Engineer: A lone phenylalanine stands out among the site's helices on our target, a pectinesterase inhibitor domain-containing protein from Pentapetalae.

The target sequence is: MISIRLIRYNVTDTRCNVKILLKDKNLDPYVRRCLMDCFELYSDAITSIKLAMKSYNTKKFYDANIQISSIMDAATTCEDGFKEKDDVVSPLTKKNEITFQLSAVTLSVMNLIKNNV

The starting nanobody, numbered sequentially along its chain, is: EVQLVESGGGLVQPGGSLRLSCAASGVTSSNYRMGWFRQAPGKGREFVATHMSVFGIGRTNYADSVKGRFTISRDNAGNSVYLQMNSLRAEDTAVYYCLFREFDLSGGTTSPRYWGQGTQVTVSS

Computed backbone of the complex, before any changes:
């Protein structure tokens, strides 16, 4: 499924972008903590997408759902962390939205395939 | 219109345990995210644990600082989520907030975030 490959690219690119943002020595401490959390979440997401690809290719759609939904949760958790303090703007909003939307489409398509098998 | 009620907070000694509860009312959906954030004095809210359900399949996620000590679970009969906190430390002292969101997977969107009013957890000797 092409959407799974797009998730892998997007989560990898997002983690790389977070690493670059963390090099700024003048970051607000709250933003730095949020970016560190997002780095961990997206690092885990890279592992999850690799497991999801394997599970999907072996028709283990229950297991693939678990892995893809954890990626969707990682994007939501990363974004929510920034939004819990007033006047903080997330630098990752678009990347988190893309991760969420790709995950949602993938989960919906897998659910249709599961029900039709 | 979703309302969240947290309970189970209190004062406990280091190494002790507490169980937090969060009951949701208003809407039931098979595509949702519930979880816990905490806020220590002078800090922003930080992620603790989440439970996400998509097409009836659940998944949990934990902050590294609580892995192995905290367990999130849910009541299959209702829209309640629990946080079992073991091996509590002074740094776990915070107000714990329950979060709830629903998902529209066909549109790729989420509802607004709904928060509870919080429950205080204090770990001190």
């Amino acid at each position: 499924m092409i959407s799974i490959r797009l998730i892998r690219y997007n989560v990898t690119d997002t983690r790389c972008n977070v690493k670059i943002l963390l090099k700024d020595k003048n970051l607000d401490p709250y933003v730095r903590r949020c970016l560190m959390d997002c780095f961990e979440l997206y690092s885990d997401a890279i592992t999850s997408i690799k497991l999801a690809m394997k599970s999907y290719n072996t028709k283990k759609f229950y297991d693939a759902n678990i892995q893809i939904s954890s990626i969707m949760d990682a994007a939501t958790t990363c974004e929510d962390g920034f939004k819990e303090k007033d006047d903080v703007v997330s630098p990752l909003t678009k990347k988190n939205e893309i991760t969420f939307q790709l995950s949602a489409v993938t989960l919906s398509v897998m659910n249709l395939i599961k029900n039709n098998v | 219109e979703v309302q969240l009620v947290e309970s189970g907070g209190g004062l406990v000694q280091p190494g002790g345990s507490l169980r937090l509860s969060c009951a949701a009312s208003g809407v039931t959906s098979s595509n949702y995210r519930m979880g816990w954030f905490r806020q220590a004095p002078g800090k922003g809210r930080e992620f603790v644990a989440t439970h996400m359900s998509v097409f009836g399949i659940g998944r949990t996620n934990y902050a590294d600082s609580v892995k192995g000590r905290f367990t999130i679970s849910r009541d299959n009969a209702g829209n309640s989520v629990y946080l079992q906190m073991n091996s509590l430390r002074a740094e776990d002292t915070a107000v714990y907030y329950c979060l709830f969101r629903e998902f529209d997977l066909s549109g790729g969107t989420t509802s607004p975030r709904y928060w509870g009013q919080g429950t205080q957890v204090t770990v001190s000797s």

How do they meet?

Analyst: Every structure and binding outcome here is computed, and none is measured. The binder's CDR3 lies against that residue, target Phe100, while CDR2 covers a stretch from target Tyr62 to Met72. In CDR1, binder Arg33 forms salt bridges with target Asp73 and Asp80. Each candidate is compared with the parent, the best design so far.

Engineer: What happens with F55M in CDR2 and T109F in CDR3?

Analyst: The candidate underperforms in silico. Binder Met55 keeps the old ring's contacts with target Leu107, Ser108 and Asn111. Binder Phe109 spreads from Ala75 to Phe100 on the target, where threonine only grazes Phe100. These broader contacts don't explain the loss.

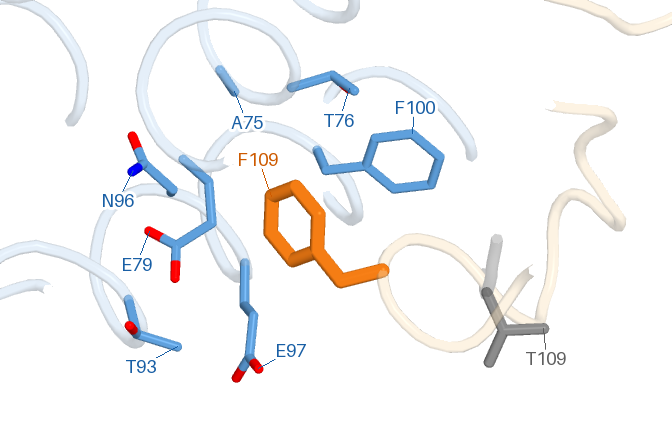
T109F near target Thr76, Glu97 and Phe100, with the old side chain gray, the new one orange and target residues blue. Each close-up shows one of several predicted models, with close polar atoms joined by dashes; the description keeps to bonds found in a majority of the models.

Engineer: And R33F in CDR1 with R59E in CDR2?

Analyst: That pair underperforms in silico, and the pose changes. Binder Phe33 cannot form salt bridges and lands on target Val109 and Leu112. Binder position 59 leaves target Ile66 and Ser70 to pair with Arg5. Removing two positive charges may unseat the original arrangement.

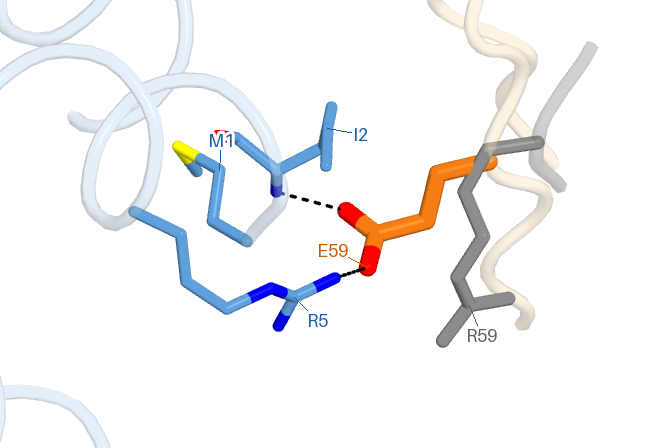
R59E with target Met1, Ile2 and Arg5.

Engineer: Suppose T109F comes with F55L?

Analyst: It also underperforms in silico. Binder Phe109 again lies across the patch around target Phe100, while binder Leu55 retains only target Asn111. Leucine may cover too little, though the shared T109F could also be responsible.

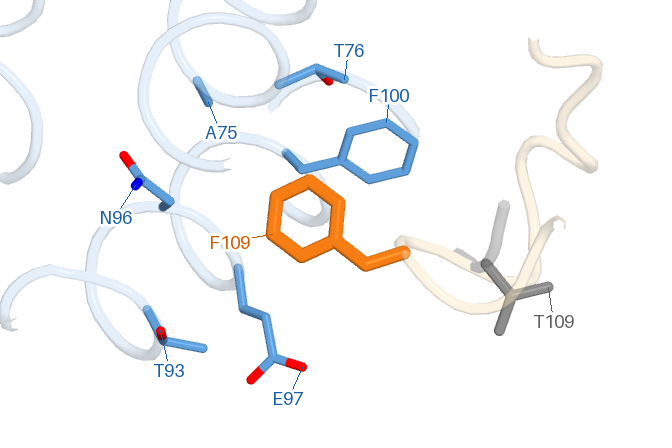
T109F with target Ala75, Thr76 and Phe100.

Engineer: How about G58A and R59K in CDR2, plus L105F in CDR3?

Analyst: In silico, this candidate underperforms. Binder Ala58 still just brushes target Ile66, lysine keeps target Ile66 and Ser70, and binder Phe105 keeps target Met72 and Ala104. The larger ring finds no new partner, and binder Val54 loses target Leu107.

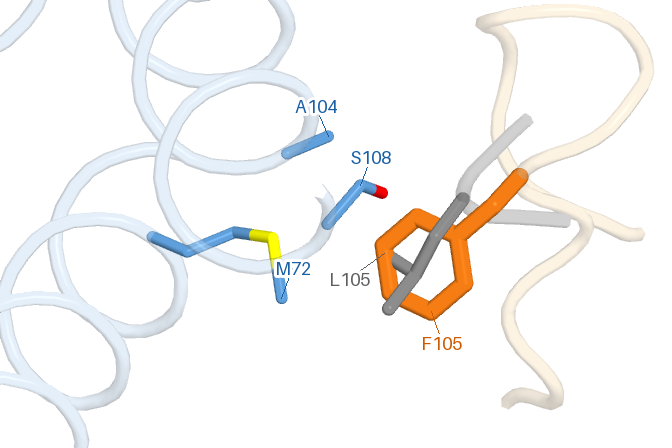
L105F with target Met72, Ala104 and Ser108.

Engineer: What about R59K with T110L in CDR3?

Analyst: It outperforms in silico and becomes the parent. Lysine preserves the contacts with target Ile66 and Ser70. Leucine replaces a polar threonine against target Phe100, plausibly a better match for an aromatic surface. Binder Glu46 also gains a salt bridge to target Arg33, so the credit cannot be assigned.

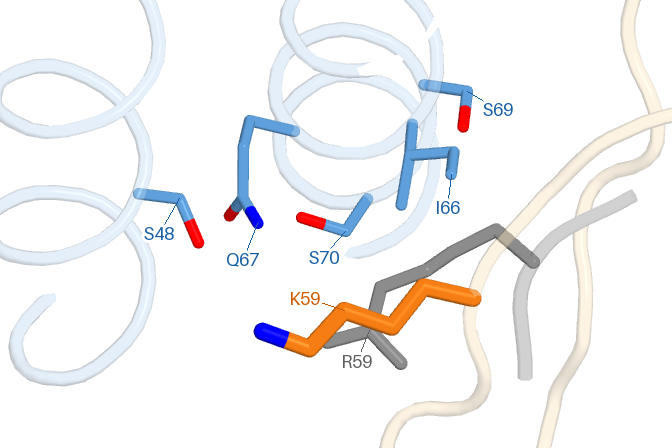
R59K with target Ser48, Ile66 and Ser70.

Engineer: From there, G58H with the CDR3 mutations G107Y and L110I?

Analyst: The combination underperforms in silico. Both binder glycines skim the target, yet their bulky replacements make no lasting contact. Isoleucine stays on target Phe100, but binder Glu46 loses its salt bridge. The loops may need glycine's flexibility or small size.

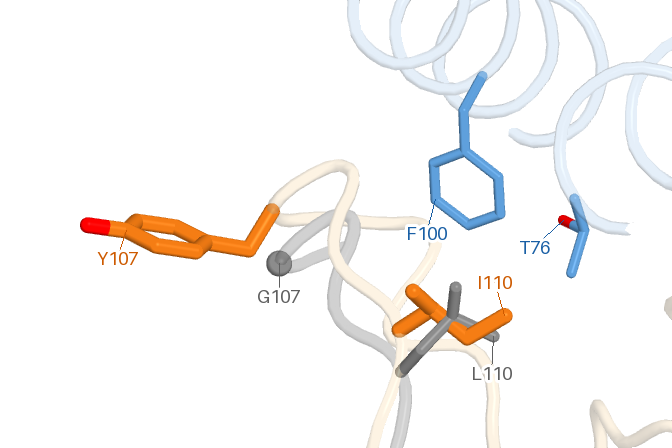
L110I and G107Y with target Thr76 and Phe100.

Engineer: How do T50Q in CDR2, F55L and L105M fare?

Analyst: They underperform by a wide margin in silico, and no reliable pose emerges. In the parent, binder Thr50 hydrogen-bonds to target Asp73 and Thr77. Glutamine may be too long for that spot, but with the other two mutations also at contact positions, this is speculation.

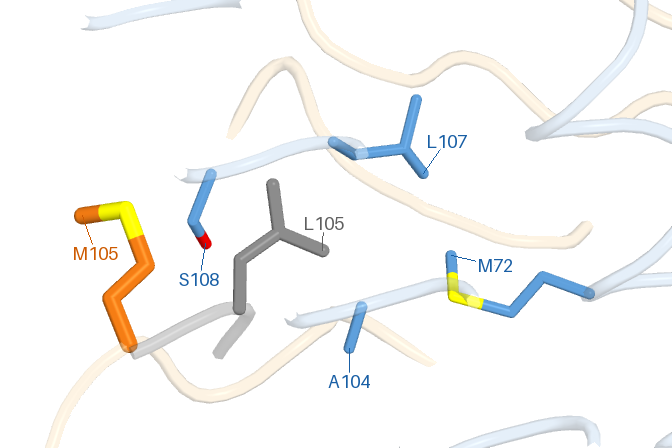
L105M laid onto the parent's pose, with target Met72, Ala104 and Leu107.

Engineer: And R101H with G108V, both in CDR3?

Analyst: This candidate outperforms in silico, so both carry forward. Histidine gives up the arginine's salt bridge to target Asp80, showing that it is dispensable here. Binder position 108 trades a backbone hydrogen bond to target Gln101 for packing against Gln101 and Phe100. Added nonpolar coverage may account for the gain.

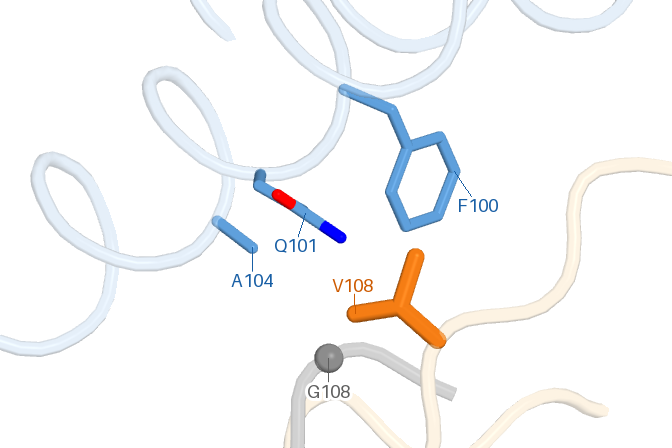
G108V with target Phe100, Gln101 and Ala104.

Engineer: Staying in CDR3, what of F103Y and Y114N?

Analyst: They match the parent in silico, and the parent stays. Either ring at binder position 103 rests on target Met72, so the hydroxyl seems tolerated. Binder position 114 has no persistent contact before or after.

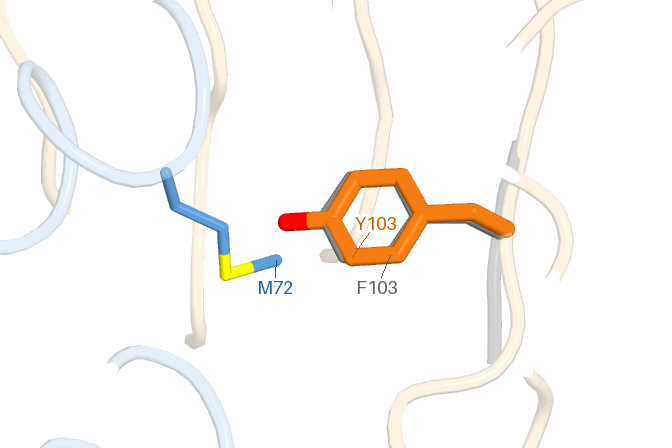
F103Y with target Met72.

Engineer: What do V108M and L110I do?

Analyst: The result is about level in silico, and neither is kept. Methionine shifts from target Phe100 toward Val105 while retaining Gln101. Isoleucine holds target Thr76 and Phe100 but drops leucine's contacts with Glu79, Asn96 and Glu97. Both positions appear to accept some variety in hydrophobic shape.

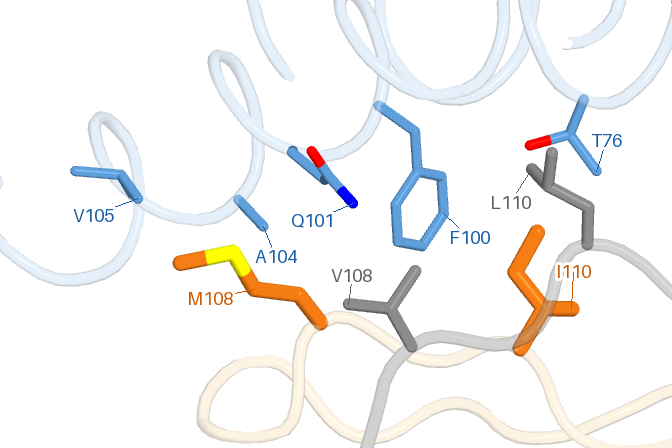
L110I and V108M with target Thr76, Phe100 and Val105.

Engineer: And L105I, G107S and V108L together?

Analyst: That trio strongly outperforms in silico and makes the new parent. Binder Leu108 moves from valine's partners onto target Ala104 and Val105, a nonpolar patch suited to leucine. Binder Ile105 withdraws from target Met72 and Ala104, and binder Ser107, like the glycine, has no stable partner. Meanwhile binder Val54 gains target Met72 and a backbone hydrogen bond to Asn65, and binder Phe55 gains target Leu107. The two loops may fit better together, though no mutation is isolated.

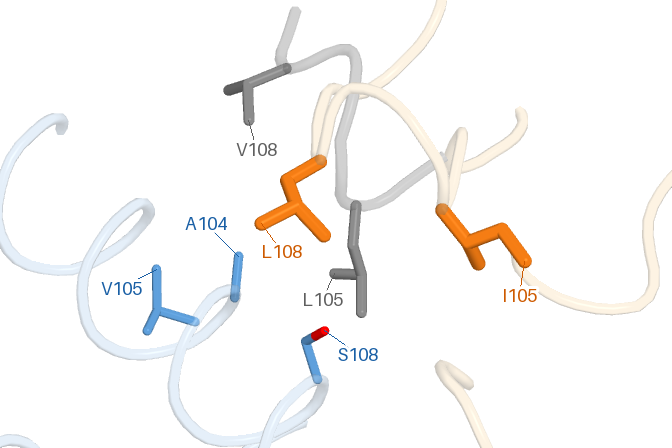
V108L and L105I with target Ala104, Val105 and Ser108.

Engineer: On that parent, what about F55L, K59R and L108F?

Analyst: They underperform heavily in silico. Binder Leu55 keeps only target Asn111, losing Leu107, Ser108 and a backbone hydrogen bond to Lys114. Binder Phe108 exchanges target Val105 for Ser108. Arginine adds hydrogen bonds to target Gln67 and Ser70 but loses lysine's backbone bond with Ile66. Binder Val54 also loses its newly gained contacts.

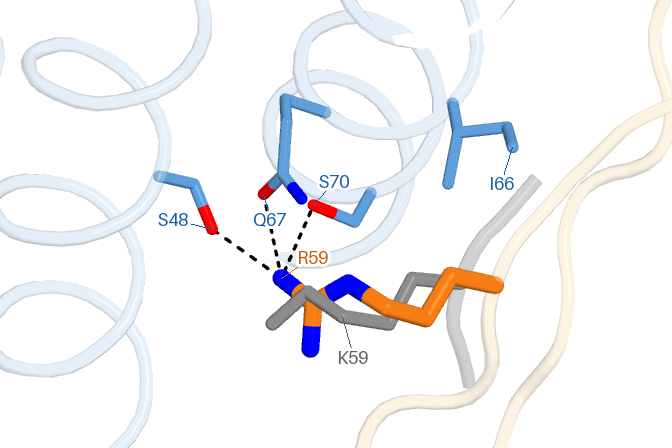
K59R with target Ser48, Ile66, Gln67 and Ser70.

Engineer: How does R33K do with H51S and G58Y in CDR2?

Analyst: It underperforms sharply in silico, even though lysine preserves both salt bridges to target Asp73 and Asp80. Binder Ser51 and Tyr58 lose their predecessors' faint contacts, and binder Thr50 loses its bond to target Thr77. Keeping the charge is not enough in this combination.

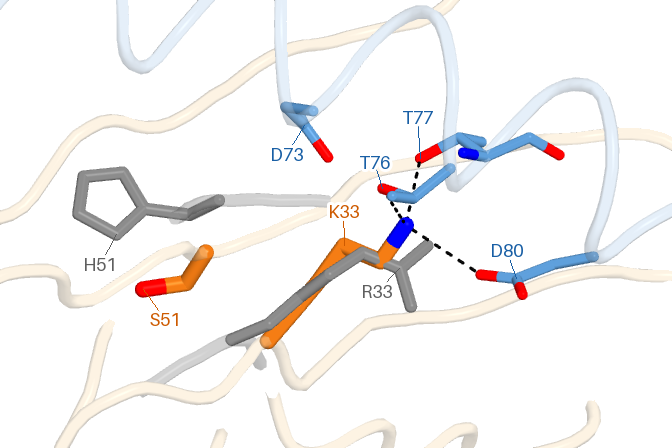
R33K and H51S with target Asp73, Thr76, Thr77 and Asp80.

Engineer: What about I57P and G58D in CDR2?

Analyst: In silico, the pair underperforms. Proline, like isoleucine, only skims the target. Aspartate makes firmer contact than glycine with target Ser69 and Ser70, but brings a negative charge near Asp73. Repulsion or a stiffer loop could contribute, and binder Lys59 loses its backbone bond to target Ile66.

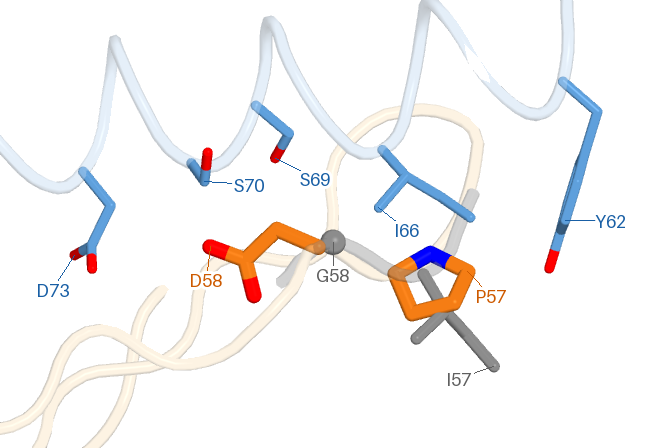
G58D and I57P with target Ile66, Ser69, Ser70 and Asp73.

Engineer: And V54D and G56K in CDR2, with F103L?

Analyst: The candidate underperforms badly in silico. Aspartate loses valine's contacts with target Asn65, Met72 and Leu107, plausibly because charge suits that greasy patch poorly. Lysine reaches target Tyr62, where glycine only brushes Asn65. Binder Leu103 keeps target Met72 but no longer spans Phe100 and Ala104.

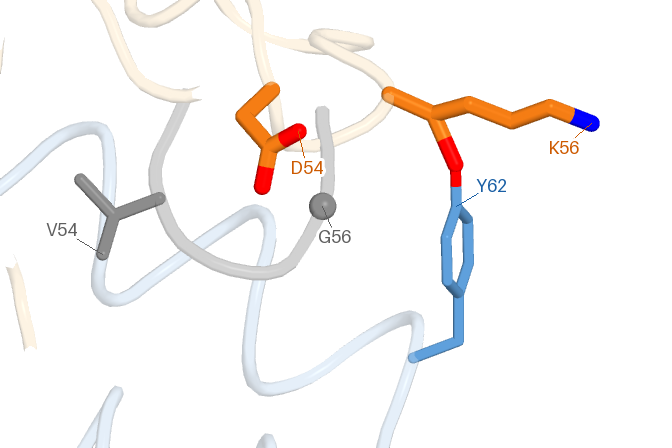
V54D and G56K with target Tyr62.

Engineer: What if R33N accompanies F55N?

Analyst: That underperforms in silico. Neutral binder Asn33 offers a hydrogen bond to target Asp73 in place of both salt bridges. Binder Asn55 hardly reaches target Asn111 and loses the ring's other partners. Charge pairing and packing disappear together, so either may matter.

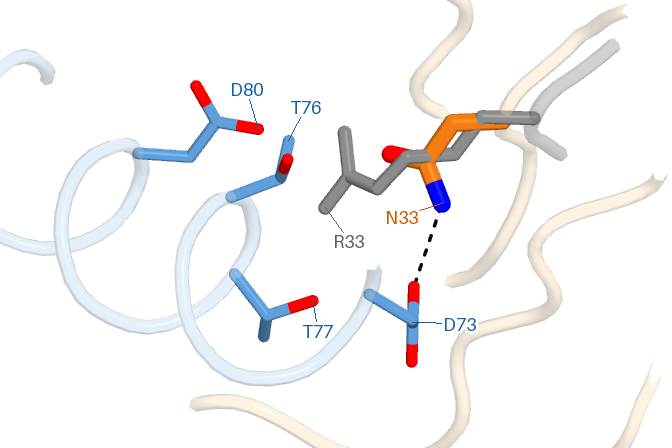
R33N with target Asp73, Thr76, Thr77 and Asp80.

Engineer: How about K59R with L108G?

Analyst: It underperforms by a large margin in silico. Glycine recovers the backbone bond to target Gln101 but leaves no side chain for Ala104 and Val105. Arginine again adds hydrogen bonds while losing the backbone bond to target Ile66. Lost packing is a plausible cause, though K59R appears in both large setbacks involving binder position 108.

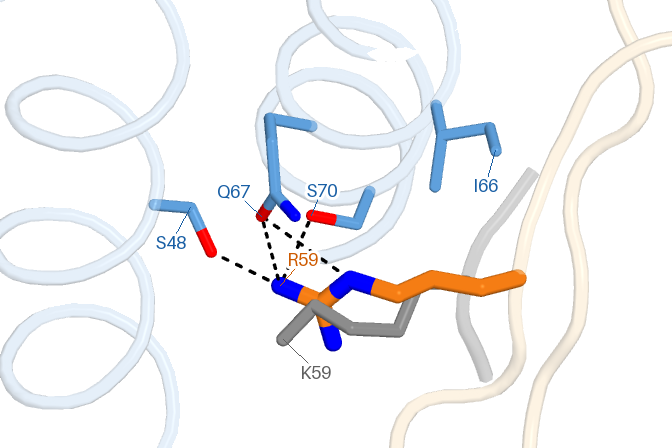
K59R with target Ser48, Ile66, Gln67 and Ser70.

Engineer: And R33I with F55G?

Analyst: These underperform severely in silico. Isoleucine touches target Asp73 and Thr76 but cannot pair with the acids. Glycine loses everything binder Phe55 contacts, and neighbouring Val54 lets go of target Asn65, Met72 and Leu107.

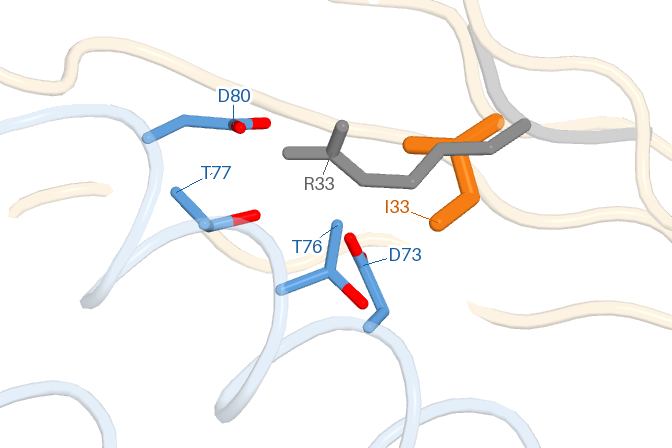
R33I with target Asp73, Thr76, Thr77 and Asp80.

Engineer: Which design comes out best?

Analyst: The parent carrying R59K, R101H, L105I, G107S, G108L and T110L. It far outperforms the start in silico, with a confidently predicted interface.

Its sequence is: EVQLVESGGGLVQPGGSLRLSCAASGVTSSNYRMGWFRQAPGKGREFVATHMSVFGIGKTNYADSVKGRFTISRDNAGNSVYLQMNSLRAEDTAVYYCLFHEFDISSLTLSPRYWGQGTQVTVSS

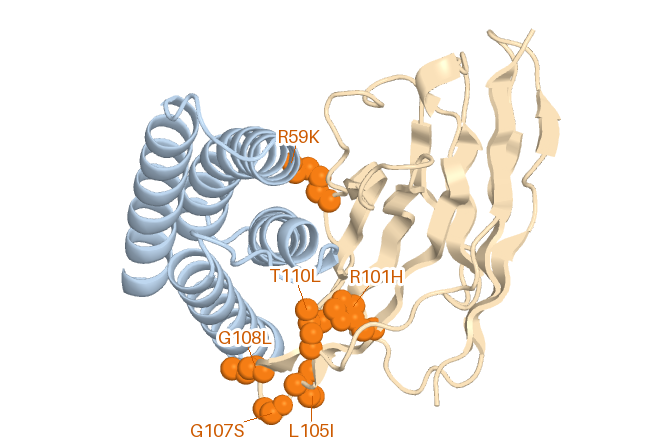
The final complex, target pale blue and binder pale orange, with side chains that differ from the start as orange spheres.

Engineer: So what does this target want from a binder?

Analyst: The predictions favor hydrophobic coverage beside well-placed polar contacts. Binder Phe103, Leu108 and Leu110 cover target Met72, Phe100, Ala104 and Val105, while binder Val54 and Phe55 meet target Leu107. Binder Arg33 pairs with target Asp73 and Asp80, and binder Arg113 with target Asp80 and Glu84. Binder Thr50 supplies a short hydrogen-bonding side chain for target Asp73 and Thr77, and binder Lys59 bonds to target Ser48 and Ile66.

They disfavor replacing binder Arg33, Phe55 or Gly58, putting an acid at binder position 54, and stripping the side chain from binder position 108. Since mutations always come in groups, these preferences remain inferences, and extra contacts alone do not ensure better predicted binding.